Q: The target is a polymerase beta nucleotidyltransferase domain-containing protein from Bacillota, possibly just one domain of it.

Target sequence: MLNIEKIQKEVAPIAQKYGIPRVYLFGSYARGEEKTDSDIDLKVDIQGTKIGLFELSGLRLDLKNRLGVSVDVVTEGGLYENVKNEISKDQVLIYEHKK

Starting minibinder, 71 residues: SRRARLARELRRRIRGLDPDDPRDRERIFRIIERFMRDYGISIRELMEILEEYFLEEFSFEFYDELVERFQ

What is the site like?

A: It is mostly helical. The target presents hydrophobic Leu53, Phe54 and Leu61 among polar Glu55, Ser57 and Arg60, with Gly52 in the preceding loop. The binder faces them with helices 3 and 4. Every structure and outcome here is computed rather than measured.

Q: Does a variant with binder edits p.Val67Ile and p.Gln71Asn bind better or worse than the starting design, our incumbent?

A: Worse; predicted binding drops. In helix 4, Val67 lies against target Phe54, Ser57 and Leu61. Ile67 loses Ser57, as does binder Asp64's packing, and Asn71 reaching Phe54 apparently cannot compensate.

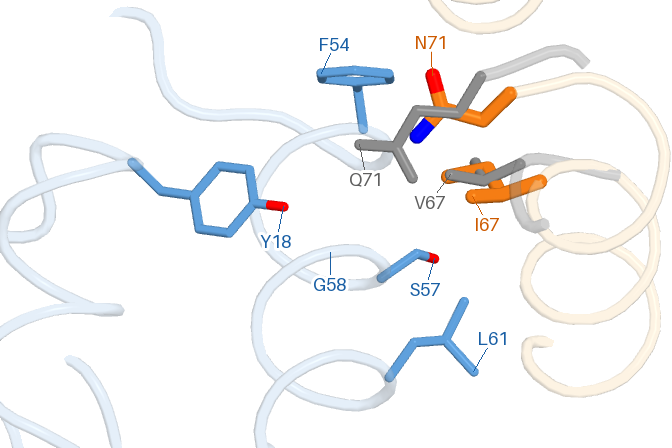
Edits p.Val67Ile and p.Gln71Asn near target Phe54, Ser57 and Leu61, with old side chains gray, new ones orange and target residues blue. Each close-up shows one of several predicted models, with close polar atoms joined by dashes; the description keeps to bonds found in a majority of the models.

Q: Say what p.Ile43Leu, p.Phe60Lys, p.Asp64Asn and p.Glu68Tyr do to the interaction.

A: They loosen it greatly in the prediction, leaving no reliable pose. The incumbent's Asp64 hydrogen-bonds to target Ser57 and forms a salt bridge with target Arg60. Neutralizing it while putting lysine near that arginine plausibly hurts, though any of these edits could contribute.

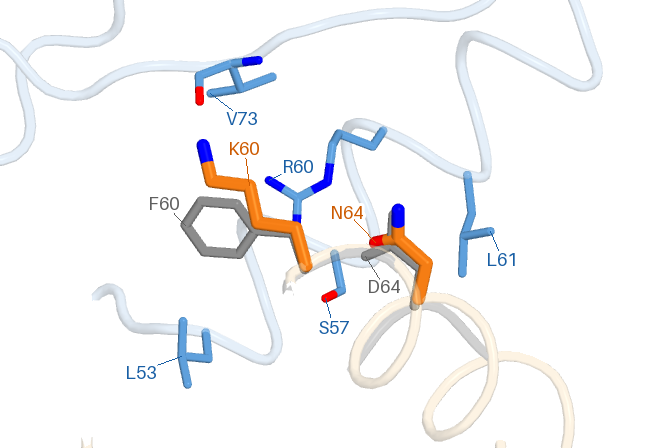
Edits p.Asp64Asn and p.Phe60Lys, overlaid on the incumbent's pose, near target Leu53, Ser57 and Arg60.

Q: Does the p.Phe60Tyr, p.Gln71Ile variant retain less affinity than the incumbent?

A: Yes, it is predicted to retain less. Binder Phe60 touches target Leu53 and Arg60, while the more polar tyrosine keeps only Arg60. Ile71, in the terminal loop, gains target Phe54 without any net benefit.

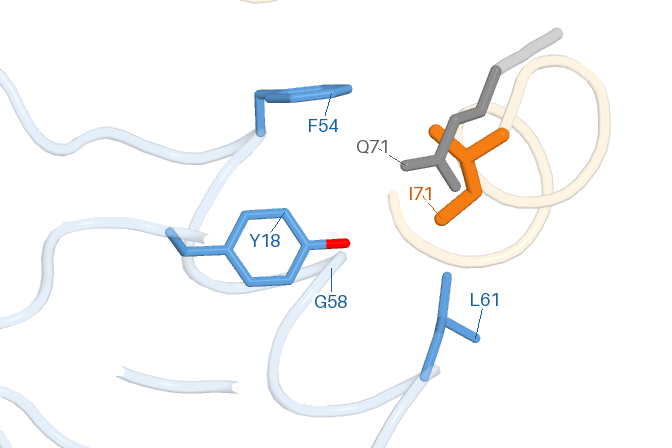
Edit p.Gln71Ile near target Phe54 and Leu61.

Q: If I introduce p.Glu26Arg, p.Glu51Asp, p.Tyr63Leu and p.Val67Ile, what happens to binding?

A: Predicted binding decreases. Arg26 makes no steady contact, and Leu63 and Ile67 keep their predecessors' partners. Asp51 preserves the hydrogen bond to target Leu53's backbone but loses Gly52. Packing also lapses between binder Ile43 and target Phe54, and between binder Asp64 and target Ser57.

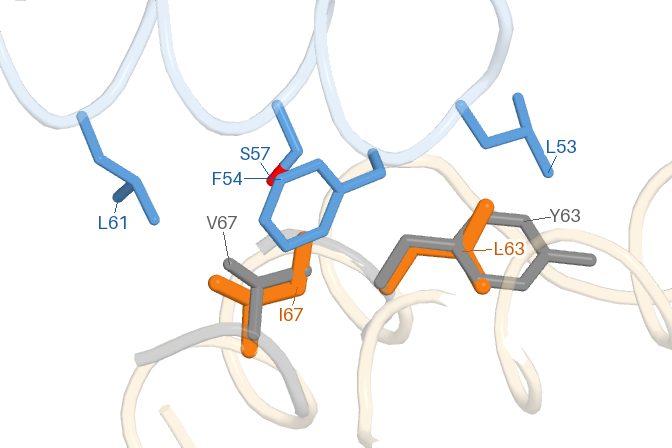
Edits p.Val67Ile and p.Tyr63Leu near target Leu53, Phe54 and Ser57.

Q: Briefly, what is the consequence of p.Arg44Tyr with p.Val67Ile?

A: A steep predicted decline, with no dependable pose. Arg44, in helix 3, rests on target Phe54 and pairs with target Glu55. Tyrosine lacks that positive charge, which may matter.

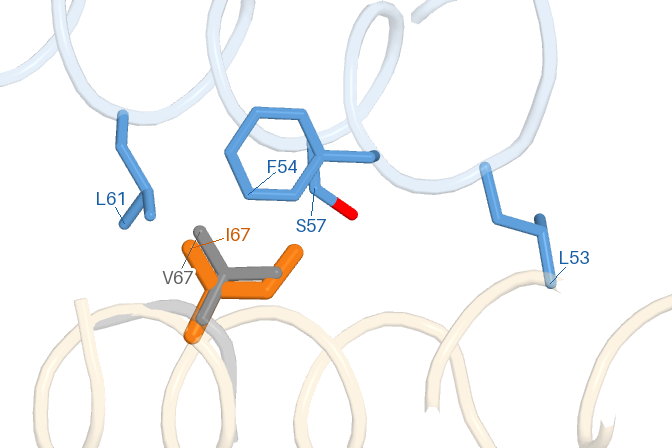
Edit p.Val67Ile near target Phe54, Ser57 and Leu61.

Q: I'm deciding whether to order p.Glu51Arg, p.Phe60Lys, p.Asp64Glu and p.Glu68Gln together. Better or worse?

A: Far worse by prediction, and the binder's placement becomes uncertain. Glu51's carboxylate can accept a hydrogen bond from target Leu53's backbone, a role arginine's side chain cannot fill. The contacts around target Arg60 may suffer too.

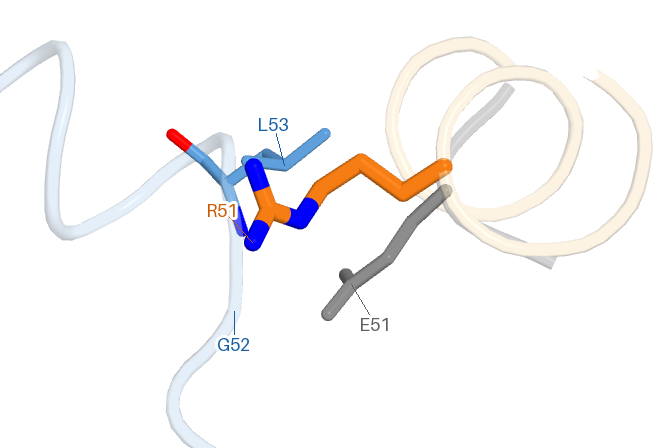
Edit p.Glu51Arg, overlaid on the incumbent's pose, beside target Gly52 and Leu53.

Q: What do p.Asp64Trp and p.Glu68Asn do to the interaction?

A: They loosen it sharply in the model, and no clear pose emerges. Bulky tryptophan cannot reproduce Asp64's salt bridge with target Arg60, while the shorter Asn68 may miss target Leu61, which Glu68 touches.

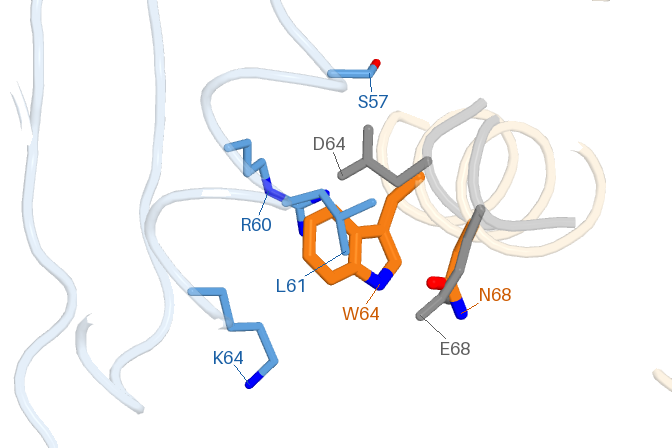
Edits p.Asp64Trp and p.Glu68Asn near target Ser57, Arg60 and Leu61.

Q: Does p.Glu51Leu with p.Phe60Met retain less affinity?

A: Yes, much less is predicted, without a trustworthy pose. Both original residues touch target Leu53. Hydrophobic replacements might seem suitable, but leucine's side chain cannot hydrogen-bond to the backbone there.

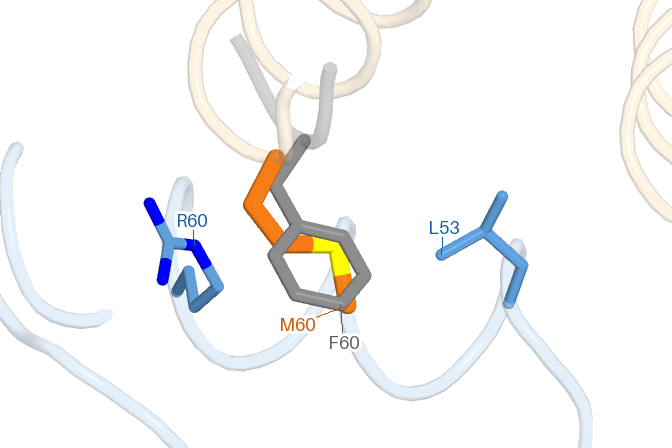
Edit p.Phe60Met near target Leu53 and Arg60.

Q: Suppose I introduce p.Val67Ile and p.Glu68Asp. What happens?

A: Predicted binding decreases, and the pose is uncertain. Both original residues lean on target Leu61, so enlarging one and shortening the other may spoil the fit. Every Ile67 variant so far trails the incumbent, though always with other edits.

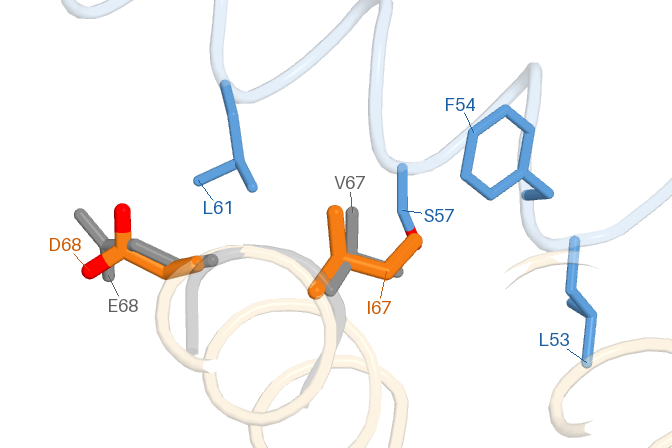
Edits p.Val67Ile and p.Glu68Asp near target Phe54 and Leu61.

Q: Sum up the consequence of p.Glu51Gln with p.Asp64Asn.

A: A large predicted decline, with no settled pose. Amides preserve the acids' shapes but remove their charges. This suggests that charge matters at target Leu53's backbone, at target Arg60, or both.

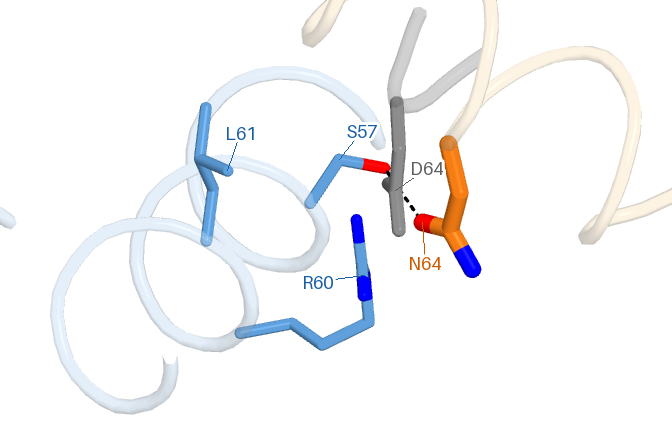
Edit p.Asp64Asn near target Ser57 and Arg60.

Q: Is p.Ile43Thr with p.Glu51Arg better or worse than the incumbent?

A: Far worse; predicted binding drops and no convincing pose remains. Threonine offers target Phe54 less hydrophobic surface than Ile43, and arginine again removes the acceptor facing target Leu53's backbone.

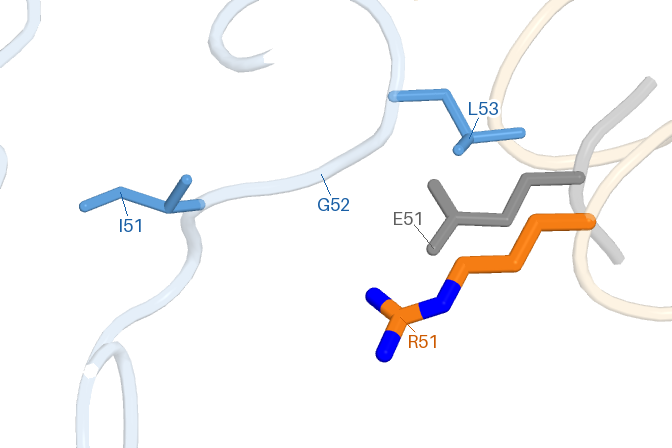
Edit p.Glu51Arg beside target Gly52 and Leu53.

Q: Say what p.Tyr63Thr and p.Val67Tyr do to the interaction.

A: They are predicted to tighten it, making this the new incumbent. Tyr67 keeps valine's partners, adds target Gly58 and hydrogen-bonds to target Tyr18. Thr63 only grazes target Leu53 and Ser57, where Tyr63 packed against Leu53, and binder Ile43 leaves target Phe54. Shrinking one side chain may accommodate enlarging its neighbour, but neither edit appears alone.

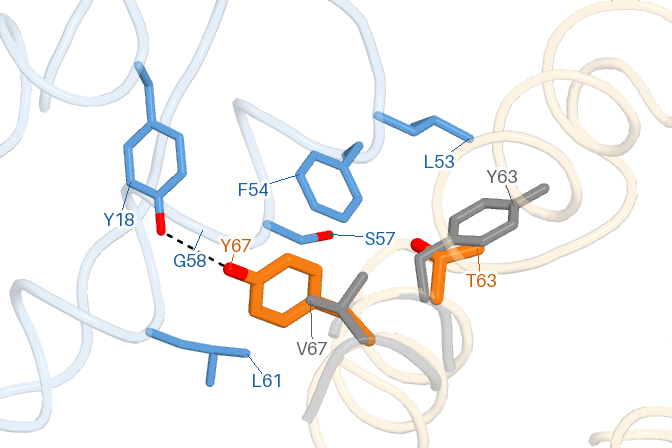
Edits p.Val67Tyr and p.Tyr63Thr near target Tyr18, Leu53, Phe54 and Gly58.

Q: Does adding p.Arg44Asp and p.Leu50Phe leave less affinity?

A: Yes, far less is predicted, and the pose is unreliable. Aspartate puts a negative charge where Arg44 pairs with target Glu55, probably causing repulsion. Binder Leu50 has no steady target contact, so phenylalanine's part is unclear.

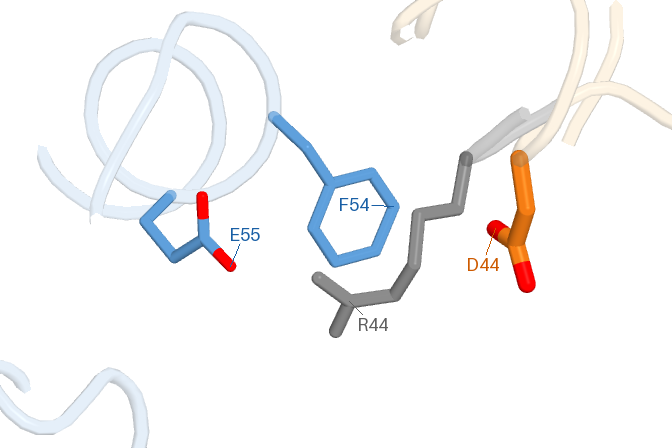
Edit p.Arg44Asp near target Phe54 and Glu55.

Q: What happens if I introduce p.Glu51Ser and p.Asp64Ser?

A: Predicted binding decreases heavily, leaving no credible pose. Serine can hydrogen-bond, but it may be too short to reach target Leu53's backbone and has no charge for target Arg60.

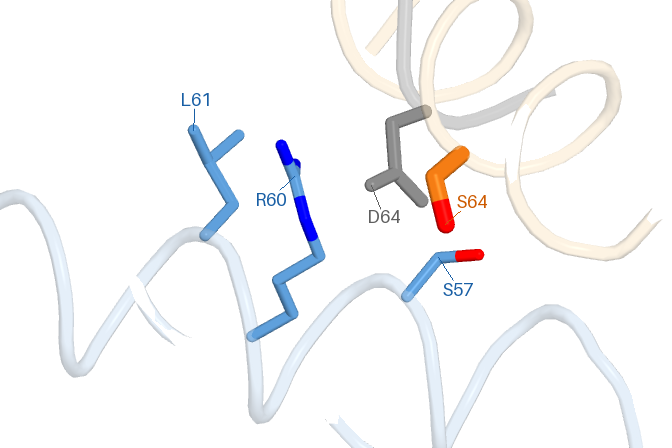
Edit p.Asp64Ser near target Ser57 and Arg60.

Q: What follows from p.Phe60His with p.Tyr67Leu?

A: Improvement, as predicted, so both edits join the incumbent. His60 keeps target Arg60 but loses Leu53. Leu67 gives up target Tyr18 and Gly58 while keeping Phe54, Ser57 and Leu61. Meanwhile, binder Thr63 packs against target Leu53, and binder Asp64 and Glu68 regain target Leu61. Helix 4 may simply sit better, and the Tyr18 hydrogen bond appears dispensable.

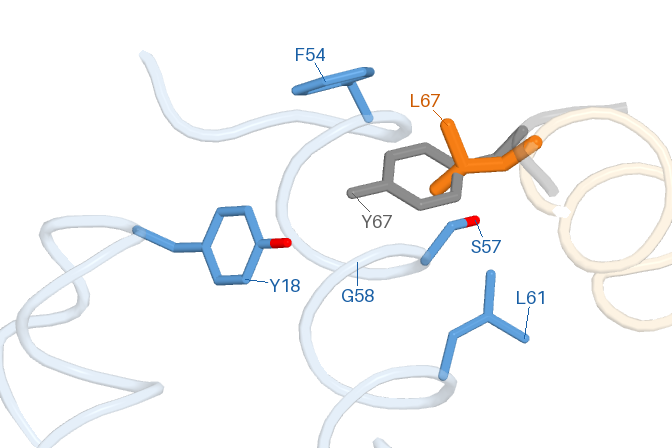
Edit p.Tyr67Leu near target Tyr18, Phe54, Ser57 and Leu61.

Q: Would p.Glu51Ile with p.Asp64Glu bind better or worse?

A: Far worse in the prediction, with no well-defined pose. Isoleucine forfeits the hydrogen bond to target Leu53's backbone. Glu64 keeps the charge, but its extra length may fit poorly between target Ser57 and Arg60.

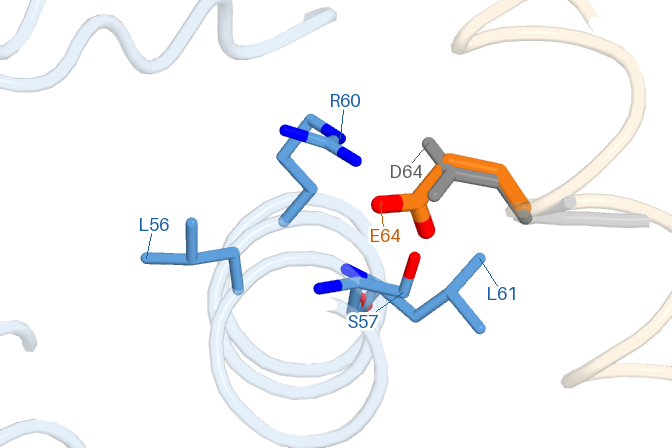
Edit p.Asp64Glu, overlaid on the incumbent's pose, near target Ser57 and Arg60.

Q: What do p.Met36Leu, p.Arg44Lys, p.Leu46Phe and p.Glu51Asp do to the interaction?

A: They tighten the predicted interaction and are carried forward. Asp51 keeps Glu51's contacts with target Gly52 and Leu53, including the backbone hydrogen bond, and binder Thr63 gains a hydrogen bond to target Ser57. Lys44 still touches target Phe54 but loses the Glu55 salt bridge. Binder Glu48 now lies near that like-charged Glu55, and binder Asp64 and Glu68 lose target Leu61. These mixed changes don't clearly explain the gain; Leu36 and Phe46 make no steady target contact but might adjust the binder's own packing.

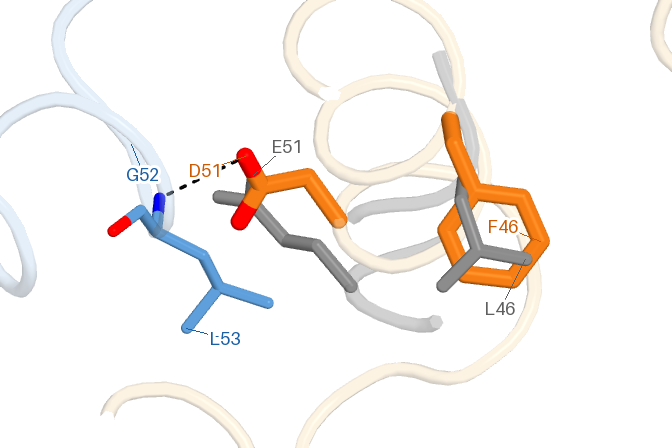
Edits p.Glu51Asp and p.Leu46Phe, with target Gly52 and Leu53.

Q: Which design is best overall?

A: This latest incumbent, predicted to bind far better than the start, with a confidently modelled interface. It carries p.Met36Leu, p.Arg44Lys, p.Leu46Phe, p.Glu51Asp, p.Phe60His, p.Tyr63Thr and p.Val67Leu.

Final sequence: SRRARLARELRRRIRGLDPDDPRDRERIFRIIERFLRDYGISIKEFMEILDEYFLEEFSHEFTDELLERFQ

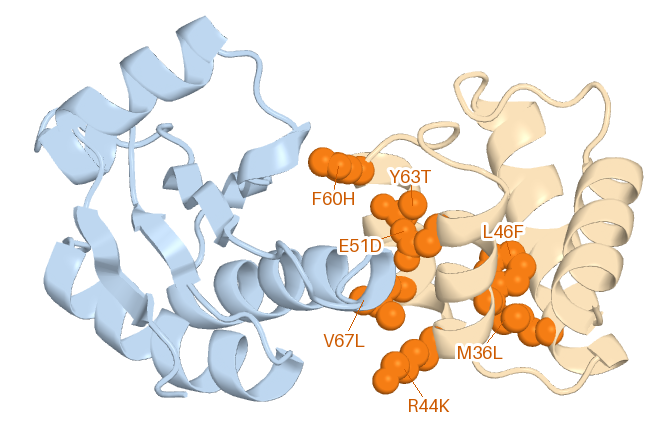
The final complex, with the target pale blue, the binder pale orange and side chains that differ from the start as orange spheres.

Q: What does this target want from a binder?

A: The predictions favor two acidic anchors flanking hydrophobic packing: aspartate or glutamate at binder position 51 for target Leu53's backbone, and aspartate at 64 for target Ser57 and Arg60. Between them, binder Met47 covers target Leu53 and Phe54, and binder Leu67 covers target Phe54 and Leu61.

They also favor a small, polar Thr63 near target Ser57, histidine at 60 against target Arg60, and a long, positive side chain at 44 beside target Phe54.

Avoid removing either acid, lengthening Asp64, or placing aspartate or tyrosine at 44, lysine at 60 or isoleucine at 67. Every variant combines edits, so these preferences are inferred from recurring patterns and modelled contacts.